# Nanobody variants against a YcnI-like domain

A valine on one of the target's strands, met by three nanobody side chains at once, marks this site on a YcnI-like domain-containing protein from Lichtheimiaceae. Every structure and binding effect described here is computed, not measured.

Target sequence: MVSTTRRTGSLFALLGFMALATEAHVTFTTDETLPGVQLNTSLAVGHGCDGSPTVSLAVSVPENVTTVEPQEIPGWNLTLTHRNGNSGPISNFTWVGGPLDPASYQAFGVLIDVPNVDVSQNNVTLYFPTVQSCQNGTNQWVFQGAEADAEAANQDPAPALIITSTPKNASEESGHGNDHASGDDQSGAQQLFGLSAALVASAFGAAYQFLL

Starting nanobody: QVQLVESGGGSVQAGGSLRLSCAASGRTDIIDFIAWFRQAPGKERENVAVITWSSGSTYYAESVKGRFTISRDNAKNTVYLQMNSLKPEDTAVYYCAAQADPGKKSSDEDLGLYWGQGTQVTVSS

The two are predicted to dock like this:
Amino acid sequence: MVSTTRRTGSLFALLGFMALATEAHVTFTTDETLPGVQLNTSLAVGHGCDGSPTVSLAVSVPENVTTVEPQEIPGWNLTLTHRNGNSGPISNFTWVGGPLDPASYQAFGVLIDVPNVDVSQNNVTLYFPTVQSCQNGTNQWVFQGAEADAEAANQDPAPALIITSTPKNASEESGHGNDHASGDDQSGAQQLFGLSAALVASAFGAAYQFLL
Amino acid sequence: QVQLVESGGGSVQAGGSLRLSCAASGRTDIIDFIAWFRQAPGKERENVAVITWSSGSTYYAESVKGRFTISRDNAKNTVYLQMNSLKPEDTAVYYCAAQADPGKKSSDEDLGLYWGQGTQVTVSS
């Protein structure tokens, strides 16, 4: 069942007609992907910290992700920390700058080399703990687990990527909606076409994703 | 916790120089980077410069590039902002901030930015 009868929202081309504009969590614009591809996605940020503007977004990279390429964004400085001093895989990266007005959204683009894990029996979820710092206050999107479990624990969920053999991007190209993002670059070994459009793109710098 | 104390602010004529210091104490082992921010009256606080704690890589806002230099003294856990060729539009309260590395924080510690109390810089024309 389409969990949504989208109401009007039209075809909705709107950037994410979805209530993406009401989402307070920091989430990936494309959050489902095939194993072994390079995913082009973004972290969508809005709402600030209780109305205070965002000035820093710090992201931890799980150990089994060997390569990430966070996008440079005008108005933000990008810092990288590597697991072995100045070499080796990136262990975390941070955009510092802005400020990003709490009434605005910004997509912070990143290319992620998705590990080639076996998803034939079960999906695999990667978590990217993210700390959103504001001029006043901080949101820690660091709970690693399902969103319902985060809510039950009164904690904020980390942005998650679901590695699956049937990512919703491919479904969206077939006409399904998705309230979380999915990967554009799923054309790796398997040719998924995909130019998904479900993306919260910011005014600038935002890479558009494979939406499909 | 990480604590930060800024110093070195003051008044100077346009074209002059000042050097700000940010002394870090407490759990300095969890710091990922130190940044300088500034807030002019009636404006939002903006990032000016960043230095990574372990590697020493530096980043600057375009408005200060070539005039400001951020550096650190490892032995003193102190970060400096050398401000040359100052202009009246550089007048602001300058804050240093430290970002904790999310991978090193204990559950008792805030992972966001730790802010100093600020130091005033006034550049007269």

That valine is target Val96, and the binder residues around it are Phe33, Phe37 and Val50. CDR2 lies along target Asn77 to Thr79, while CDR3 reaches target Ser56, Val131, Ser133 and Gln140. Each round is compared with the parent sequence, meaning the best design up to that point.

## Round 1: D32Y and G103S

Binder Asp32 in CDR1 hydrogen-bonds to target Thr81, while Gly103 in CDR3 has no steady partner. The pair of replacements is strongly disfavored by the calculation. No reliable binding geometry emerges. Trading a small hydrogen-bonding group for a bulky ring may be responsible, but the two effects cannot be separated.

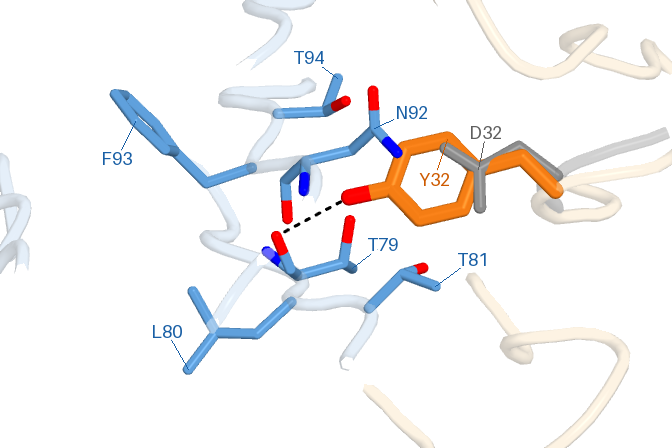
D32Y beside target Thr79, Thr81 and Asn92, with the old side chain gray, the new one orange and target residues blue. These views use one predicted model apiece and draw its polar contacts as dashes; the discussion ignores those that don't recur across predictions.

## Round 2: S54D and S57T

Neither of these CDR2 serines makes lasting contact with the target. With both replaced, predicted affinity increases, and the variant becomes the parent sequence. The new side chains also stay free, but binder Tyr59 gains a hydrogen bond to the backbone of target Leu78, which suggests an indirect effect on how the loop sits.

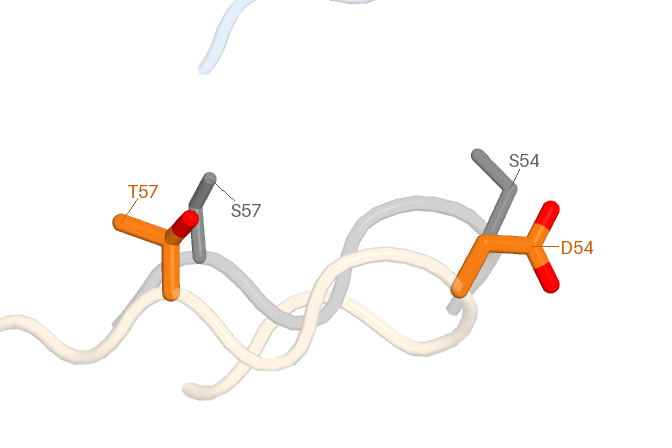
S54D and S57T, with no target residue near enough to draw.

## Round 3: F33L and K105G

In CDR1, Phe33 rests on target Thr79, Thr94 and Val96; Lys105 in CDR3 has no regular contact. This variant is predicted to bind more tightly, and both replacements are kept. Binder Leu33 covers the same three residues, and Leu111 gains a backbone hydrogen bond to target Gln140. Leucine may fit these short, branched side chains better, or glycine may let CDR3 settle.

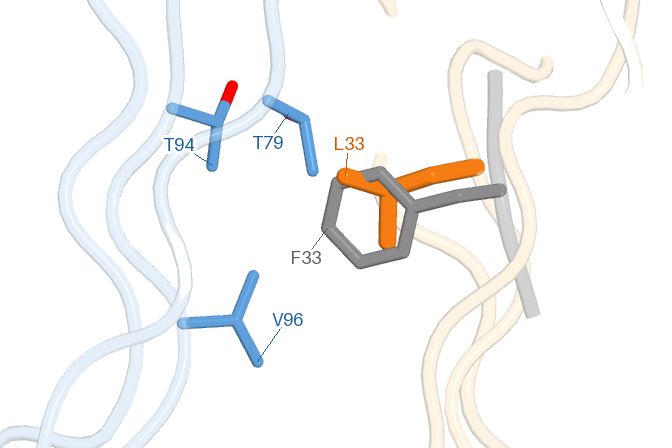
F33L against target Thr79, Thr94 and Val96.

## Round 4: P102I

Pro102 in the binder's CDR3 touches target Ala58 and Val131. The modelled interface improves with isoleucine, which joins the parent sequence. Ile102 keeps both contacts and adds target Val59, Ser60, Pro129 and Thr130. Its larger hydrophobic side chain probably buries surface across two strands that the compact proline ring cannot reach.

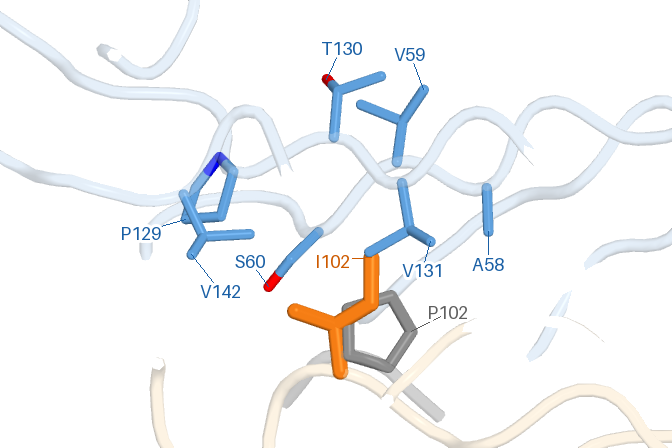
P102I among target Ala58, Val59, Ser60, Pro129, Thr130 and Val131.

## Round 5: Q99H and G112K

Within CDR3, Gln99 hydrogen-bonds to target Ser56 and lies against Ala58, while Gly112 grazes target Val131, Ser133, Thr138 and Gln140. The result is a much poorer predicted binder. His99 keeps target Ala58 but loses the hydrogen bond, and Lys112 leans on target Thr138. Binder Leu113 loses its contact with target Ser56 and its backbone bond to Ser133, and binder Asp32 its bond to target Thr81. Either replacement could be shifting the nanobody.

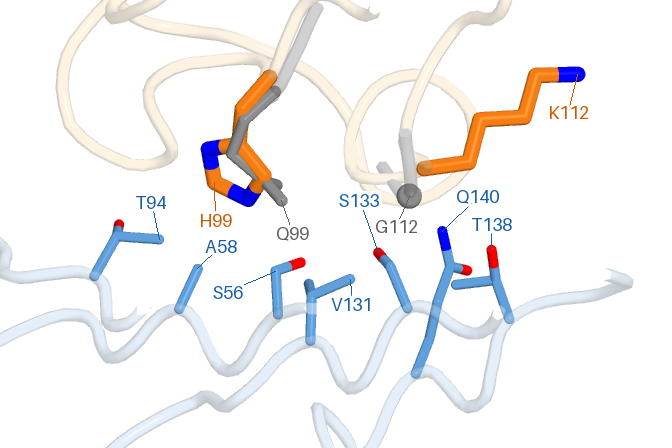
Q99H and G112K near target Ser56, Ala58, Ser133 and Thr138.

## Round 6: G112S

Binder Gly112, which skims the target around Val131 and Ser133, now changes alone. Predicted affinity decreases. Ser112 only brushes target Thr138 and Gln140. Binder Gln99 gains a hydrogen bond to target Ser133, but binder Glu44 and Leu111 lose theirs to target Gln135 and Gln140, and binder Leu113 leaves target Ser56. The loop seems to need glycine's small size or backbone freedom.

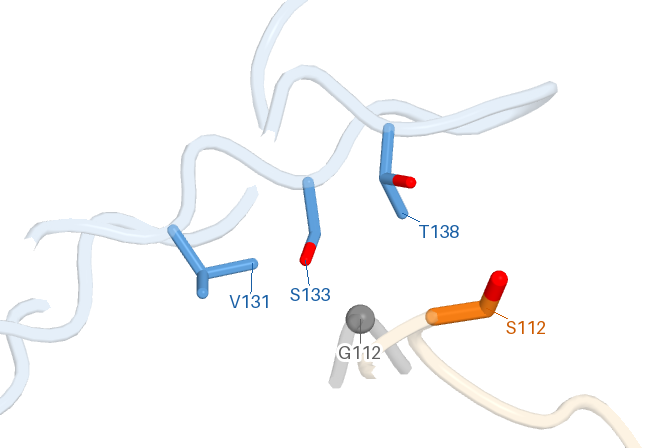
G112S facing target Val131, Ser133 and Thr138.

## Round 7: Y59H

Tyr59 in CDR2 spans target Asn77, Leu78 and Thr79 and hydrogen-bonds to the Leu78 backbone. Histidine leaves predicted affinity about the same, so the parent sequence stays. It retains the hydrogen bond and the contact with target Asn77, suggesting that tyrosine's wider coverage adds little.

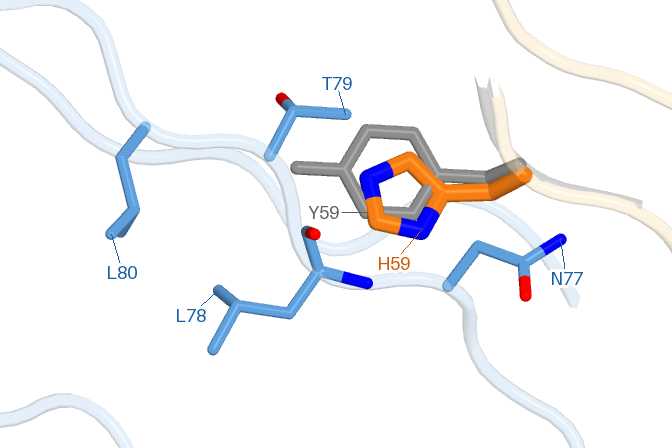
Y59H alongside target Asn77 to Leu80.

## Round 8: D108Y

Asp108 in CDR3 has no persistent target contact. The calculation heavily disfavors tyrosine here. Tyr108 does meet target Val142 and forms a backbone hydrogen bond to Gln140, while binder Gln99 loses target Ala58. These contacts do not explain so large a penalty; aspartate may help shape the loop.

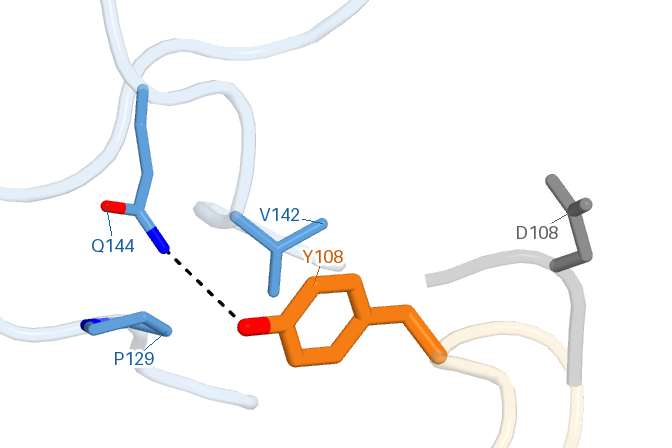
D108Y near target Pro129, Val142 and Gln144, with the old binder laid onto the new pose.

## Round 9: D110Y and L111S

In CDR3, Asp110 lightly touches target Thr138 and Gln140, and Leu111 sits on target Val131 and Gln140, with a backbone bond to the latter. The modelled interface is about as good as before, and neither replacement is kept. Ser111 largely withdraws, but Tyr110 takes over its contacts and adds target Pro129 and Val142. Binder Ile102 loses target Pro129 and Thr130. The ring plausibly compensates for the missing leucine.

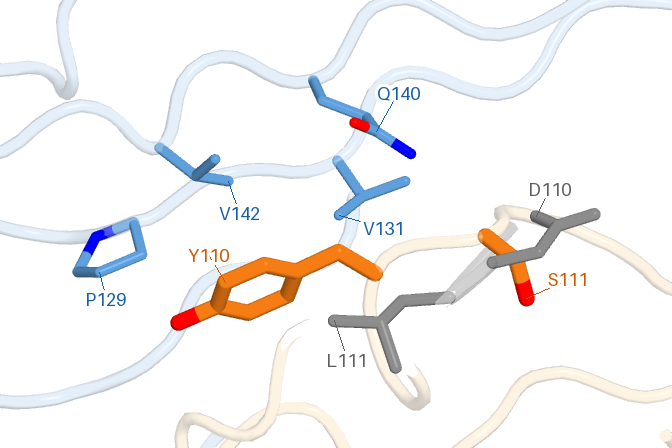
D110Y and L111S by target Pro129, Val131, Gln140 and Val142, with the old binder superposed on the new pose.

## Round 10: V50S

Val50 in CDR2 presses against target Val96. The serine variant is predicted to bind far more weakly. Ser50 merely grazes target Asn77, and in CDR3, Gln99 loses target Ala58 while Ile102 loses target Pro129 and Thr130. A small polar group probably leaves a gap in the hydrophobic cluster that positions the nanobody.

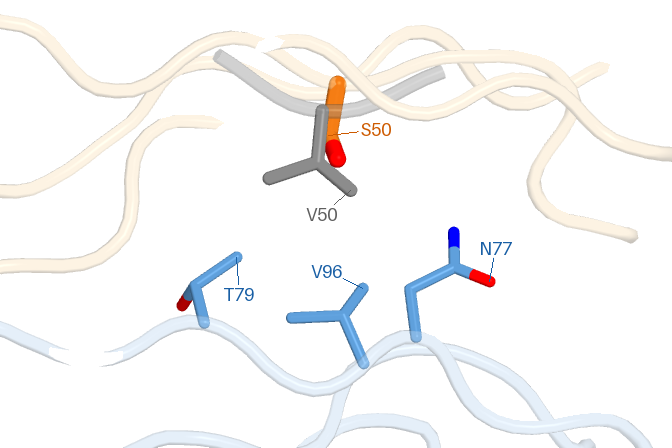
V50S opposite target Asn77, Thr79 and Val96.

## Round 11: Y59Q

Binder Tyr59, lying over target Asn77 to Thr79, this time becomes glutamine. The calculation shows no real preference, and tyrosine stays. Gln59 contacts only target Asn77 and lacks the bond to the Leu78 backbone, so neither the ring nor that bond appears essential.

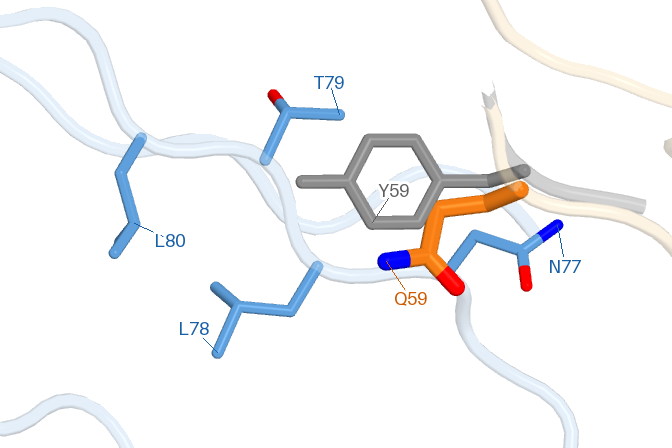
Y59Q next to target Asn77, Leu78 and Thr79.

## Round 12: S107K and D110R

Both CDR3 residues make only glancing contact, Ser107 with target Gln140, Val142 and Gln155, and Asp110 with target Thr138 and Gln140. Predicted affinity is essentially unchanged, and the parent sequence stands. Lys107 finds no steady partner, and Arg110 just reaches target Gln140. Exposure to solvent likely accommodates the shift in charge.

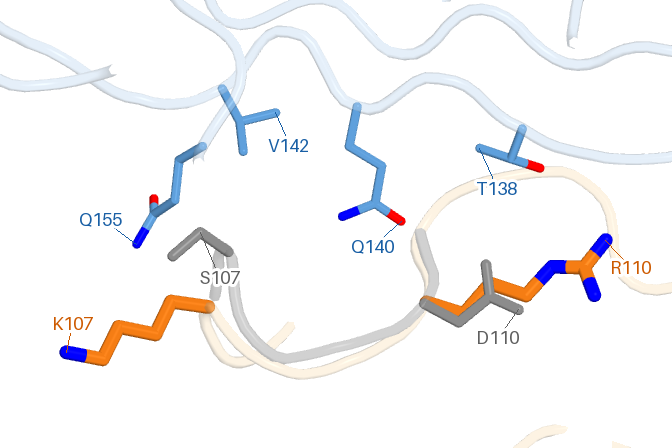
S107K and D110R near target Thr138, Gln140, Val142 and Gln155.

## Round 13: L33F and L111Y

Binder Leu33 covers target Thr79, Thr94 and Val96, and binder Leu111 engages target Val131 and Gln140. Making both aromatic gives a poorer predicted binder. Each ring keeps its leucine's partners, though binder Ile102 loses target Thr130. A less comfortable fit for Phe33 would agree with round 3, but neither round isolates it.

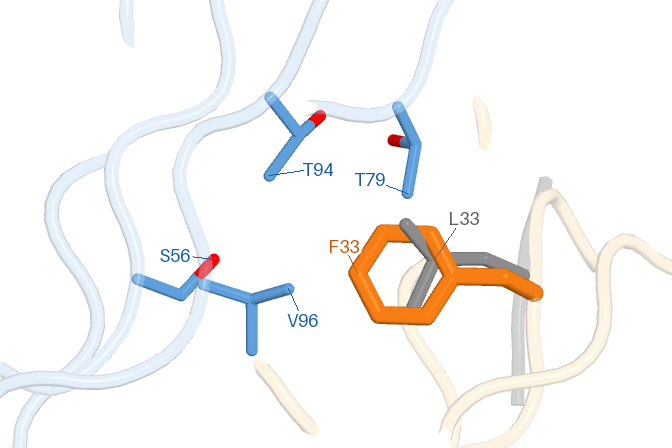
L33F with target Ser56, Thr79, Thr94 and Val96.

## Round 14: L111E

Binder Leu111 lies on target Val131 and Gln140 and bonds to the latter through its backbone. With glutamate, the modelled interface deteriorates sharply. Glu111 loses that bond and only skims target Val131, Thr138 and Gln140. A carboxylate is presumably a poor cover for valine, and unlike in round 9, no neighboring tyrosine can fill in.

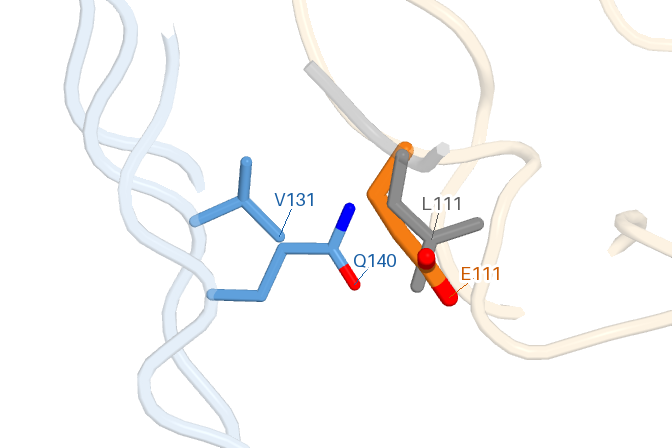
L111E beside target Val131 and Gln140.

## Round 15: G103L

Gly103 in CDR3 makes no sustained contact. Leucine is neither favored nor disfavored by the calculation and is not carried forward. It brushes target Ser60, Arg83 and Ser91, apparently finding room but little hydrophobic surface to bury.

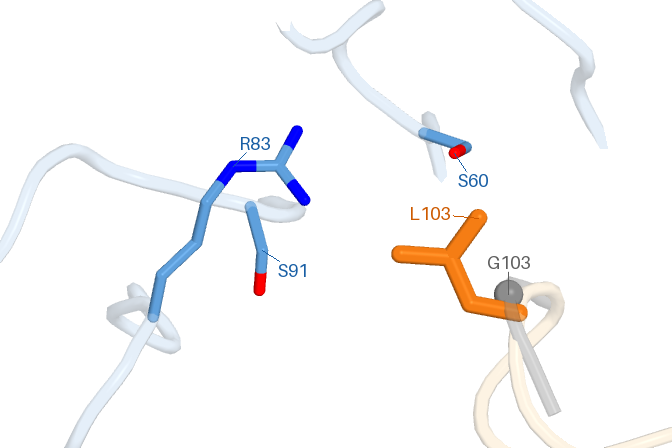
G103L near target Ser60, Arg83 and Ser91.

## Round 16: S55N and G112E

Ser55 in CDR2 faintly contacts target Asn86, and Gly112 in CDR3 passes close to target Val131, Ser133, Thr138 and Gln140. Predicted affinity decreases steeply. The complex cannot be modelled with confidence, so new contacts are unknown. Rounds 5 and 6 make Glu112 the likelier cause, although Asn55 may contribute.

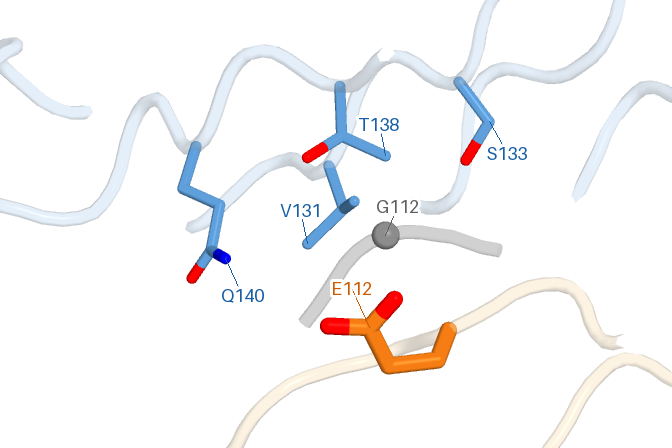
G112E facing target Val131, Ser133, Thr138 and Gln140.

## The resulting design: F33L, S54D, S57T, P102I and K105G

The best design overall is the parent sequence set in round 4. It is predicted to bind much more tightly than the starting nanobody, and its interface is modelled with confidence.

Final sequence: QVQLVESGGGSVQAGGSLRLSCAASGRTDIIDLIAWFRQAPGKERENVAVITWDSGTTYYAESVKGRFTISRDNAKNTVYLQMNSLKPEDTAVYYCAAQADIGKGSSDEDLGLYWGQGTQVTVSS

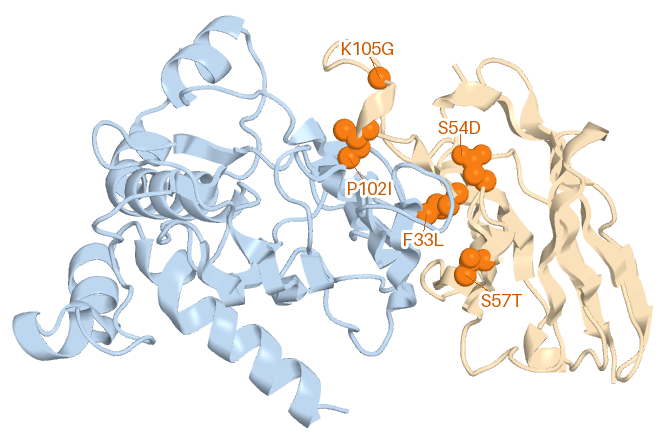
The whole final complex, with the target pale blue, the binder pale orange and side chains that differ from the start as orange spheres.

## What this target wants from a binder

The predictions favor aliphatic side chains on two patches of the target's strands. Around target Val96, they prefer valine to serine at binder position 50 and, less certainly, leucine to phenylalanine at 33. Around target Ala58 and Val131, they favor binder Ile102 and Leu111, with glycine at 112.

Hydrogen bonds from binder Asp32 to target Thr81 and from binder Gln99 to target Ser56 look worth keeping, although both residues change only in pairs. Binder Phe37 and Trp115 on target Val55, and binder Leu113 on target Ser56 and Ser133, also form part of the modelled interface but are never varied.

Binder positions 59, 103, 107 and 110 show room for change. The predictions argue against a side chain at 112, tyrosine at 108, a small polar residue at 50, and a polar or charged residue at 111 unless a neighbor covers target Val131 in its place.